Substitutions in a minibinder against a DinB family protein

The target was a DinB family protein from Alteribacter.

Target sequence: MKTDLLTVKYAMQKLLKETFEGPGKNEIYFTDPGPGAGLLETIERINAREASMILPSSQASIAAHVHHTLYHLQVMNAGLLNEDRQVDWSLSWKIHEVDEGTWQAFKSQLKEEYDSFNETLEKIEWTEQQTLYASAALAHCAYHLGSLKQLIAQLP

Starting minibinder sequence: GGYKTKEAFDAAKAKADALIAIIKKTGSKDVKKLAIEALQKVMSKMTLKQQDEALDSLDDPLDAEIYALVMQGPPDLEKLIERIKKAN

Computed backbone of the complex, before any changes:
């Protein structure tokens, strides 16, 4: 039981790293091969005007998807730390257009939250609830990485 | 945060159940919109643990799907709700 949970932690950290930072050399589980495949590099190439566009495959802009990804990660991180706060998920989709300052803030906050989330995974007790929250965060970030790549492919 | 007593939380769950029932039954766009907004307001006062507990208490899979979808509030919320109603 305890050994199985530590194995799950290691696997999650590896897949989370691929999601955010892209594949390692000769170690690719689900992202496209090559540089810039991870979430952080993918959004770094996008300016605020591009991030604010509504593109054919979604009613939400790239900025809205990034903000929603960040919001979900923040909620899961707080849940893993057993922080007792109200959660209004409808706020996660309130972003439509962003100026450059706001866009840079989202990118910085996403990196900061990713770093914070890794620290959280090192110090939590791995209960069923903690495992579910960590798994949900991983799956959601990977899901939106895929969505973002499709949206970015639609930029003029 | 969240609902501070079991009684307050149970009342919130009962209100959420009633609003889900309205969303399932109504053919009115206006009624559906108001019920969705009311349900989101009830949910927004819950903690993550309370949201999970309320979701886990729903026996009907359609109720659980409506609950989760309204809670998330995606851009196409009303269209998604109609899709899952038709699938059931």
């Amino acid at each position: 039981m305890k050994t199985d949970l530590l194995t799950v932690k290691y696997a999650m950290q590896k897949l989370l790293k691929e999601t955010f930072e892209g594949p390692g050399k000769n170690e690719i589980y689900f992202t496209d091969p090559g540089p810039g495949a991870g979430l952080l590099e993918t959004i770094e190439r996008i300016n605020a005007r591009e991030a604010s566009m509504i593109l054919p495959s979604s009613q939400a802009s790239i900025a809205a998807h990034v903000h929603h990804t960040l919001y979900h990660l923040q909620v899961m991180n707080a849940g893993l730390l057993n922080e007792d706060r109200q959660v209004d998920w409808s706020l996660s989709w309130k972003i439509h257009e962003v100026d450059e300052g706001t866009w840079q803030a989202f990118k910085s906050q996403l990196k900061e939250e990713y770093d914070s989330f890794n620290e959280t995974l090192e110090k939590i007790e791995w209960t069923e609830q903690q495992t579910l929250y960590a798994s949900a965060a991983l799956a959601h970030c990977a899901y939106h990485l895929g969505s973002l790549k499709q949206l970015i492919a639609q930029l003029p | 945060g969240g609902y501070k007593t079991k009684e307050a939380f149970d009342a919130a769950k009962a209100k959420a159940d009633a609003l889900i029932a309205i969303i399932k039954k109504t053919g009115s766009k206006d009624v559906k919109k108001l019920a969705i907004e009311a349900l989101q307001k009830v949910m927004s006062k819950m903690t993550l643990k309370q949201q999970d507990e309320a979701l886990d208490s729903l026996d009907d899979p359609l109720d659980a799907e409506i609950y989760a979808l309204v809670m998330q509030g995606p851009p196409d919320l009303e269209k998604l709700i109609e899709r899952i109603k038709k699938a059931n």

All structures and binding outcomes described here were predicted by computation, and none was measured.

Design 1 made M46A and P75S in the starting binder, which served as the template, meaning the best design so far. With both applied, predicted binding was greatly reduced. In the template, M46 formed a backbone-to-backbone hydrogen bond with target V87, and P75 rested against target W93. The variant could not be placed reliably on the target, so its contacts were unknown. Alanine can make the same backbone bond, which suggests that the damage came from altered loop shape or lost side-chain packing.

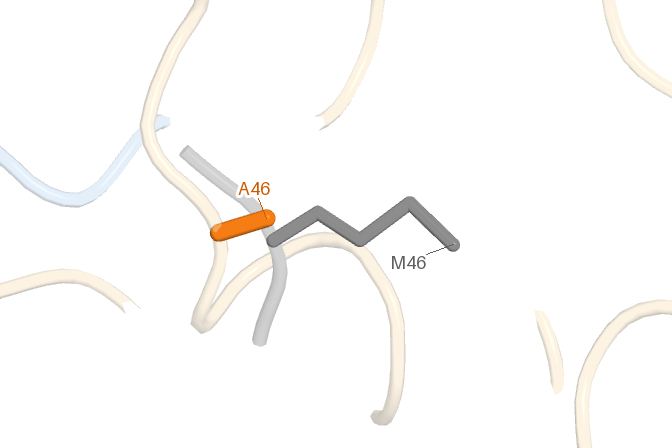
M46A, with the old side chain in gray and the new one in orange; target residues, blue in other close-ups, are too distant to be drawn. Only one of the repeated predictions is pictured each time, with dashes for its possible hydrogen bonds; the discussion ignores those that don't recur across predictions.

Design 2 combined G2K, M71F and P75G, and in the prediction it looked like a worse binder than the template. Binder position 2 only grazed target Q86 before and after, and F71 lay against target W89 as the methionine had. G75 lost the proline's contact with target W93, while other contacts shifted in both directions. Trading a rigid ring for flexible glycine was a plausible cause, though it was not tested alone.

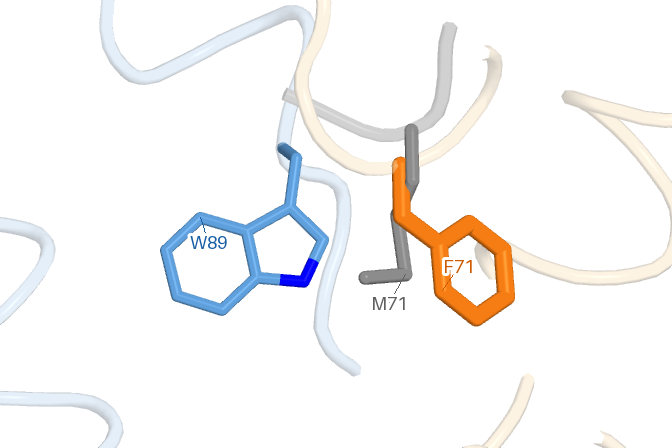
M71F beside target W89.

Design 3 paired T47E with Q72I. Taken together, they appeared to disfavor modelled binding strongly. Binder T47 had sat against target D84 and R85, and Q72, in helix 4, against target W89. No dependable bound arrangement emerged for the variant. A glutamate next to D84 may have been repelled, but the branched isoleucine could also have been responsible.

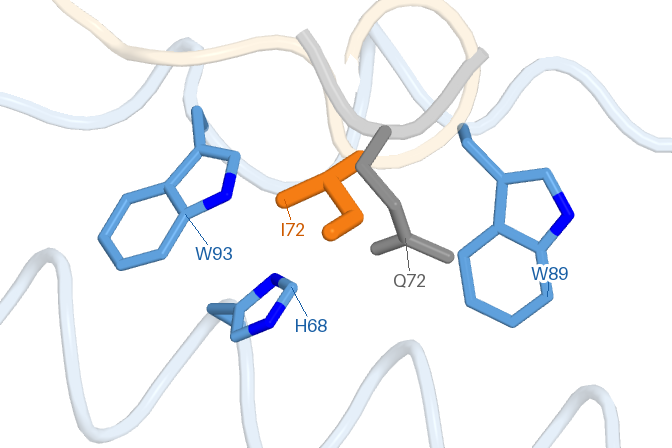
Q72I, overlaid on the template's pose, with target H68, W89 and W93.

Design 4 carried D52T and P74K. With these applied, binding was predicted to be maintained, and the template stayed unchanged. T52 gave up the aspartate's hydrogen bond to target Y133, and binder L48 lost contact with target V75. Meanwhile K74 lay against target W93, which the proline had hardly reached. A lysine's long chain can cover an aromatic ring, so this gain may have offset the losses.

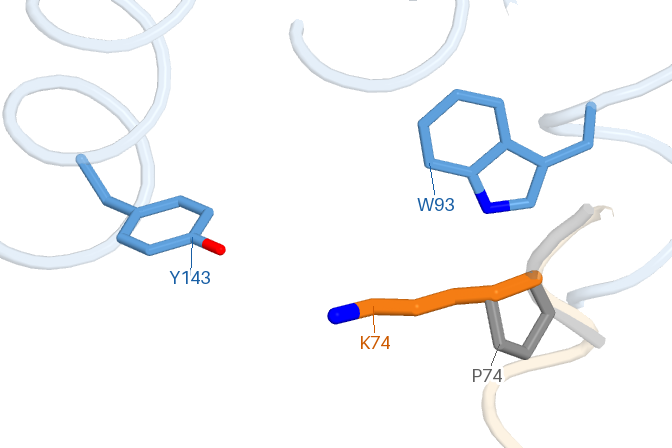
P74K with target W93 and Y143.

Design 5 introduced L48F, D52E and Y67F. It looked like a better binder in the prediction and became the template. In helix 3, F48 kept the leucine's contacts with target V75, M76 and Y133, reached W89 as well, and made backbone hydrogen bonds to target D84 and R85. Its neighbors T47 and K49 also gained hydrogen bonds to D84, while binder G1 lost its own. E52 preserved the bond to target Y133, and position 67 stayed off the interface. The larger ring probably filled this hydrophobic patch better and settled the adjacent backbone, although E52 may have shared the credit.

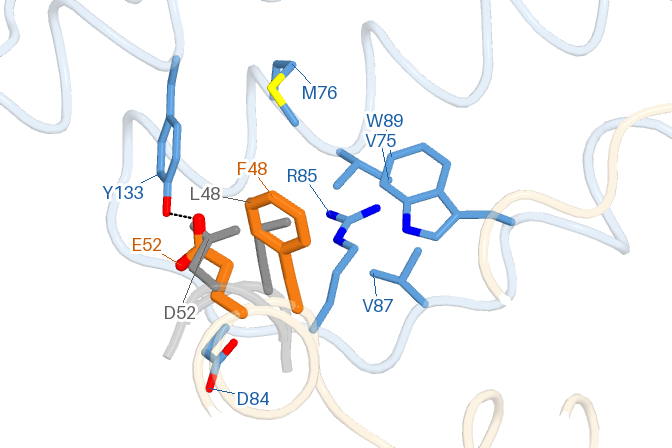
L48F and D52E with target V75, M76, D84, R85, V87, W89 and Y133.

Design 6 made K45E, K49R and E52R. As a set, they appeared to disfavor predicted binding. Binder position 45 remained at the edge of target Q86, and R49 reproduced the lysine's contacts with target D84. The clearest change was at R52, which lost the hydrogen bond to target Y133 and found no other steady partner. A long, positive side chain was probably a poor replacement for a carboxylate able to accept a bond from the tyrosine hydroxyl.

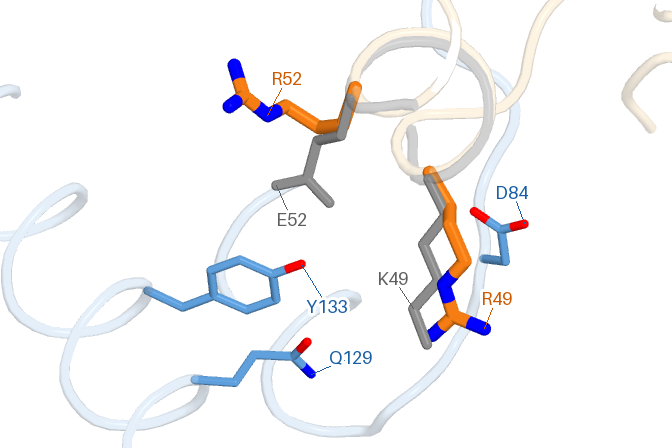
K49R and E52R with target D84, Q129 and Y133.

Design 7 combined M46F, M71L and P75Y. With these in place, computed binding was reduced. F46 kept the backbone bond to target V87, and L71 still met target W89. Y75 retained the proline's packing against target Q59, A60 and W93, extended it to H96, and hydrogen-bonded to the backbone of Q59 and A60. These richer contacts did not explain the decline.

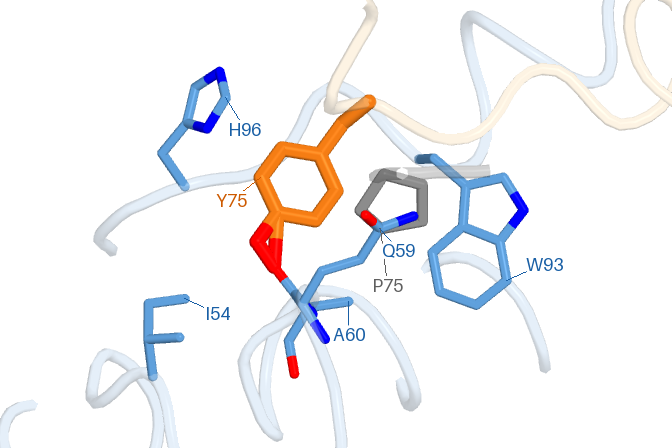
P75Y, with the old binder overlaid on the new pose, near target I54, Q59, A60, W93 and H96.

Design 8 paired T26S with the reversion F48L, and it looked like a worse binder than the template when modelled. Binder position 26 had no lasting contact in either form. L48 still touched target V75 and Y133 but lost M76, W89 and the backbone bonds to D84 and R85. Binder T47 and K49 also lost their hydrogen bonds to D84. This supported the idea that the phenylalanine helped seat the whole segment.

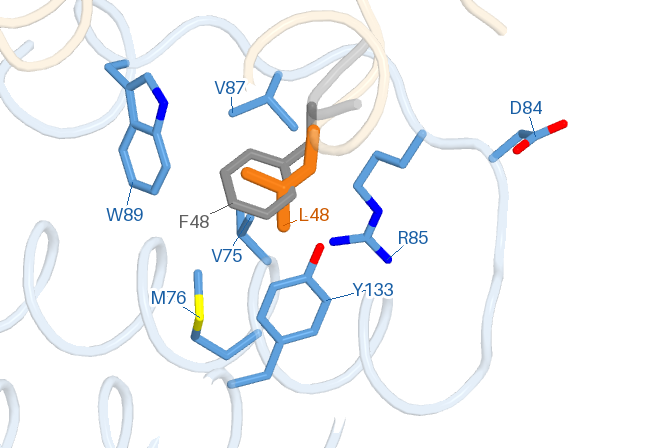
F48L with target V75, M76, D84, R85, V87, W89 and Y133.

Design 9 carried G2A, F48L and Q51N. Together they appeared to weaken predicted binding sharply. Binder Q51 had hydrogen-bonded to target W89 and the backbone of V87, whereas N51 merely brushed V87. A2 lost the glycine's backbone bond to target Q86, and L48 again fell short of W89. Since the drop exceeded that of design 8, a likely contributor was asparagine being one carbon too short for the glutamine's bonds, though G2A could not be excluded.

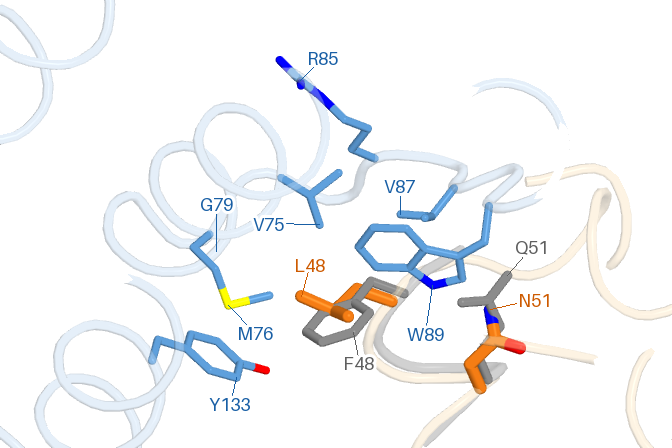
F48L and Q51N with target V75, M76, G79, R85, V87, W89 and Y133.

Design 10 made F48L, Q72H and I84L. With these applied, binding was expected to be about the same, and the template was kept. L48 shed the same contacts as in design 8, and binder position 84 had no steady contact with the target. However, H72 packed against target W89, which the glutamine had only skimmed, and binder G1 regained its backbone bond to target D84. These gains may have compensated for the smaller residue at 48.

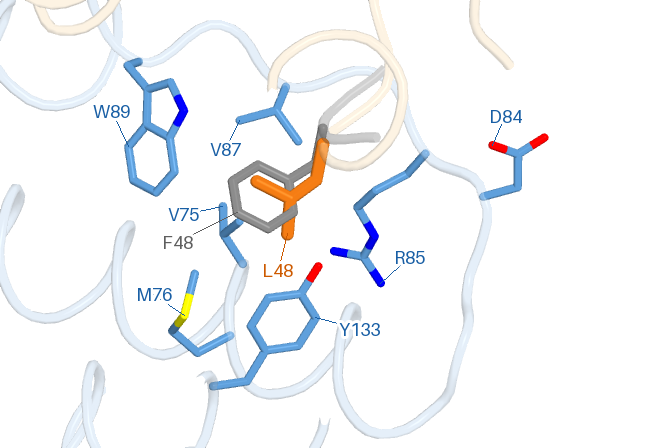
F48L among target V75, M76, D84, R85, V87, W89 and Y133.

Design 11 introduced Q72D and K79E. The variant looked like a better binder in the model, and both substitutions were carried forward. D72 remained loosely associated with target W89, S90 and W93 and now approached H68. E79, in helix 5, came just within reach of target Q59, and binder E52 added packing against target Y133. Such small shifts explained little, although this face of the target may have suited a more negative binder surface.

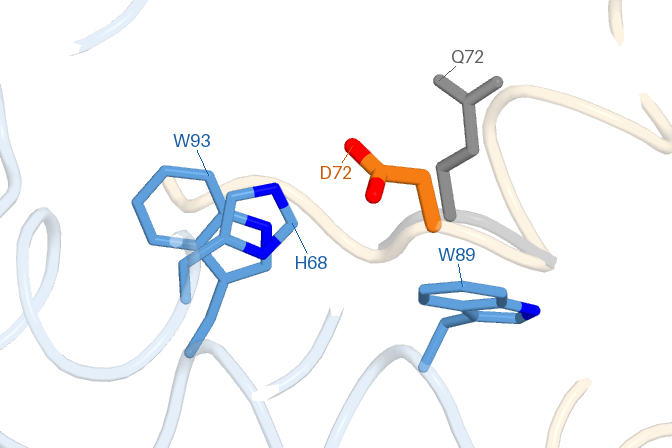
Q72D with target H68, W89 and W93.

Design 12 changed helix 3 with F48M, Q51L and E52F. Taken as a group, these appeared to disfavor computed binding heavily. In the template, F48 occupied the hydrophobic patch, Q51 bonded to target V87 and W89, and E52 bonded to target Y133. The variant yielded no trustworthy complex. Leucine and phenylalanine side chains cannot make those hydrogen bonds, so the helix presumably needed polar groups alongside its hydrophobic anchor.

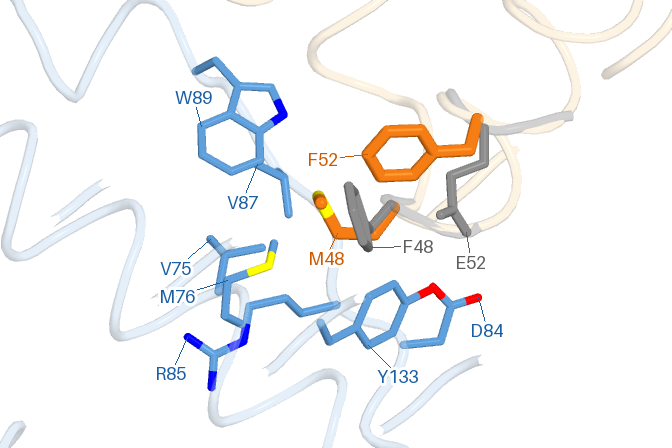
F48M and E52F, overlaid on the template's pose, with target V75, M76, D84, R85, V87, W89 and Y133.

Design 13 combined Q40A, K49I and D76L. With them applied, predicted binding fell steeply. Binder Q40 and D76 had only light contact with target S90 and Q59, respectively, while K49 lay against target D84, bonded to it through the backbone, and hydrogen-bonded to Q129. The variant's position on the target was too uncertain to read. Removing a positive charge beside D84 was one possible cause, and placing hydrophobic residues against polar surface was another.

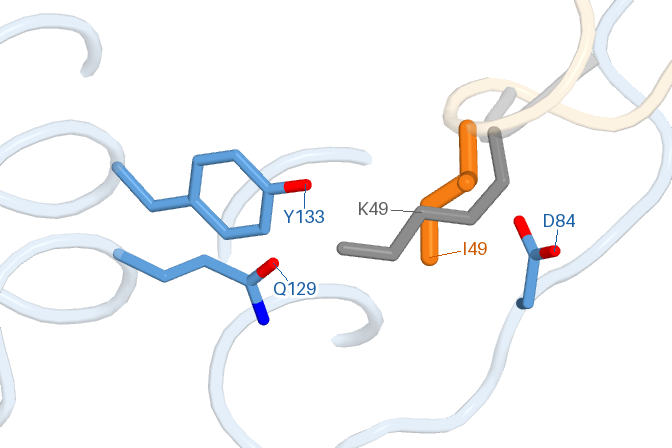
K49I with target D84, Q129 and Y133.

Design 14 exchanged acids through E52D and D76E, and it looked like a worse binder than the template in the prediction. E76 gained packing against target Q59, but D52 lost both the hydrogen bond and the close packing with target Y133. Charge was unchanged, which pointed to side-chain length. Aspartate had reached Y133 in the starting binder, so the preference for glutamate may have depended on neighbors such as F48.

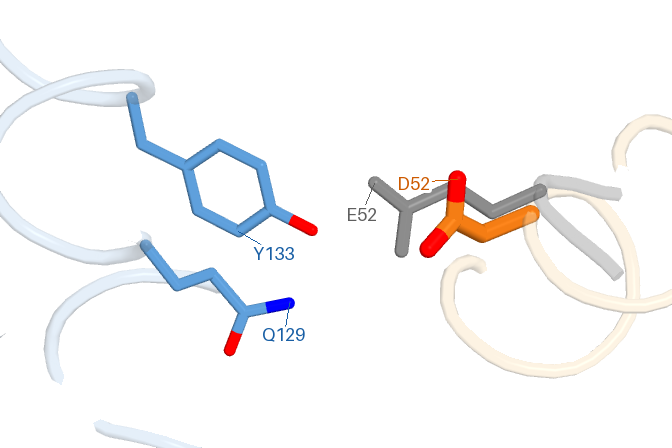
E52D with target Q129 and Y133.

Design 15 paired E52Q with G73K. Jointly they appeared to disfavor modelled binding by a wide margin. Q52 had no stable contact with target Y133 despite matching glutamate in length, suggesting that the carboxylate mattered. K73 pressed against target S90, where the glycine had lightly touched S90 and W93. The binder loop may also have needed glycine's backbone freedom, and the two effects could not be separated.

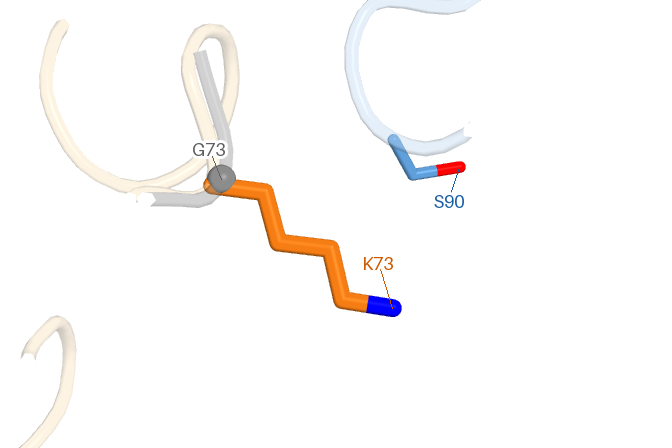
G73K beside target S90.

Design 16 made L80K and K85L in helix 5. With these applied, predicted binding was enhanced, and the variant became the template. Neither position had steady contact with the target before or after. Elsewhere, binder D72 gained hydrogen bonding to target W93, D76 packed against target Q59, and E79 hydrogen-bonded to Q59. The benefit was probably indirect, perhaps from a change in helix 5 packing that brought these acids closer to their partners.

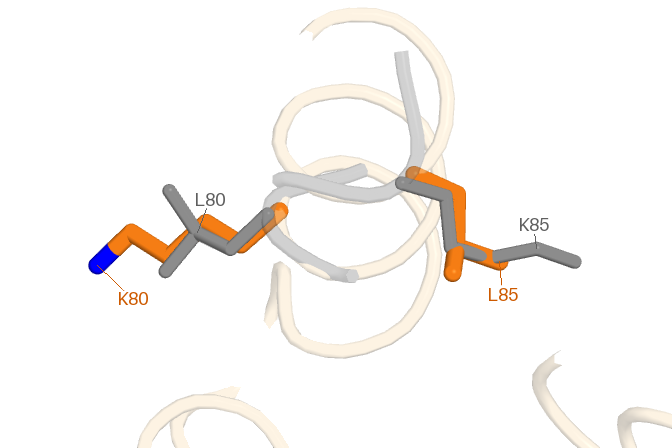
L80K and K85L, with no target residue near enough to be drawn.

Design 17 carried K49S and D72Q, and the computed variant looked like a worse binder than the template. S49 kept the backbone bond to target D84 and traded the lysine's packing for another hydrogen bond. Q72 lost the aspartate's side-chain and backbone bonds to target W93, and binder D76 slipped away from target Q59. The loosening around position 72 seemed the likelier cause, in line with design 11, though the serine may have contributed.

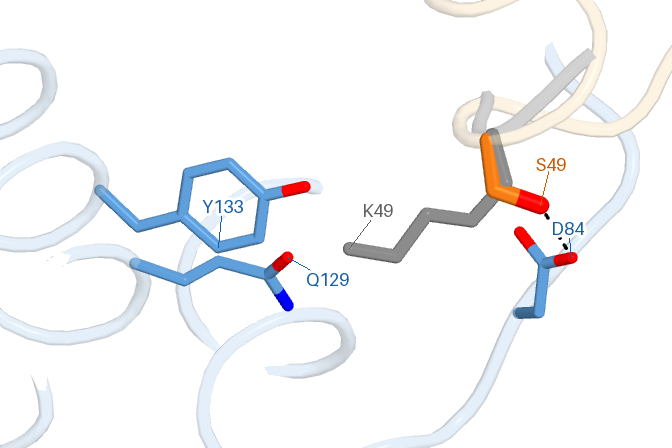
K49S with target D84, Q129 and Y133.

Design 18 paired G2F with D72N. Taken together, they appeared to disfavor predicted binding. F2 leaned on target Q86 but lost the glycine's backbone hydrogen bond to it. N72 kept a side-chain bond to target W93 while losing the backbone one. Either lost bond, or the removal of the negative charge, could have accounted for the result.

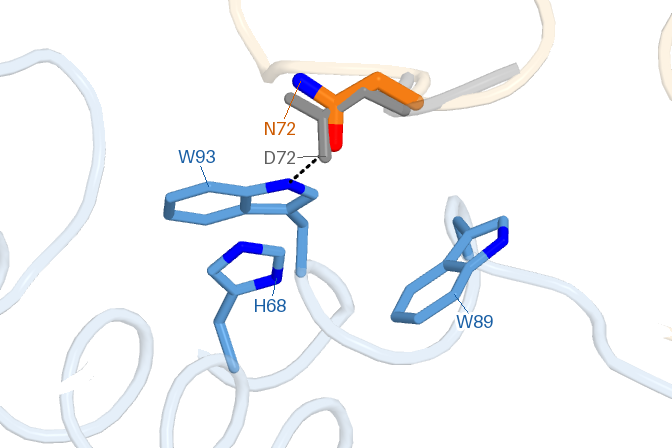
D72N with target H68, W89 and W93.

The best design overall was design 16, which was predicted to bind far better than the start and had a confidently modelled interface. It carried L48F, D52E, Y67F, Q72D, K79E, L80K and K85L.

Final sequence: GGYKTKEAFDAAKAKADALIAIIKKTGSKDVKKLAIEALQKVMSKMTFKQQEEALDSLDDPLDAEIFALVMDGPPDLEEKIERILKAN

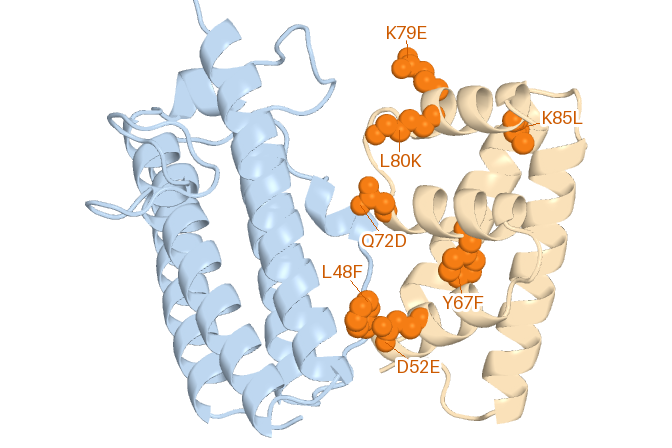
The final complex, with the target in pale blue, the binder in pale orange and the side chains that differ from the start as orange spheres.

The predictions favored a binder anchored by helix 3 and the residues just before it. Position 48 did best as a large aromatic against target V75, M76, W89 and Y133, although leucine was tolerated alongside Q72H and I84L. Glutamine at 51 bridged target V87 and W89, and glutamate at 52 held target Y133. Around them, binder G2, S44, M46, T47 and K49 hydrogen-bonded along the target loop from D84 to V87, largely through backbone atoms.

At a second patch, the predictions favored M71 against target W89, aspartate at 72 bonding to target W93, proline at 75 against target Q59, A60 and W93, and acids at 76 and 79 beside Q59. Residues in helix 5 without steady target contact appeared to support this patch.

The changes to avoid, judging from designs with weaker predicted binding, were shortening Q51, making 49, 51 or 52 hydrophobic, replacing E52 once F48 was present, and giving up G2, D72 or P75. Every design changed several residues at once, so each of these preferences remained an inference, and added contacts alone did not guarantee a better prediction.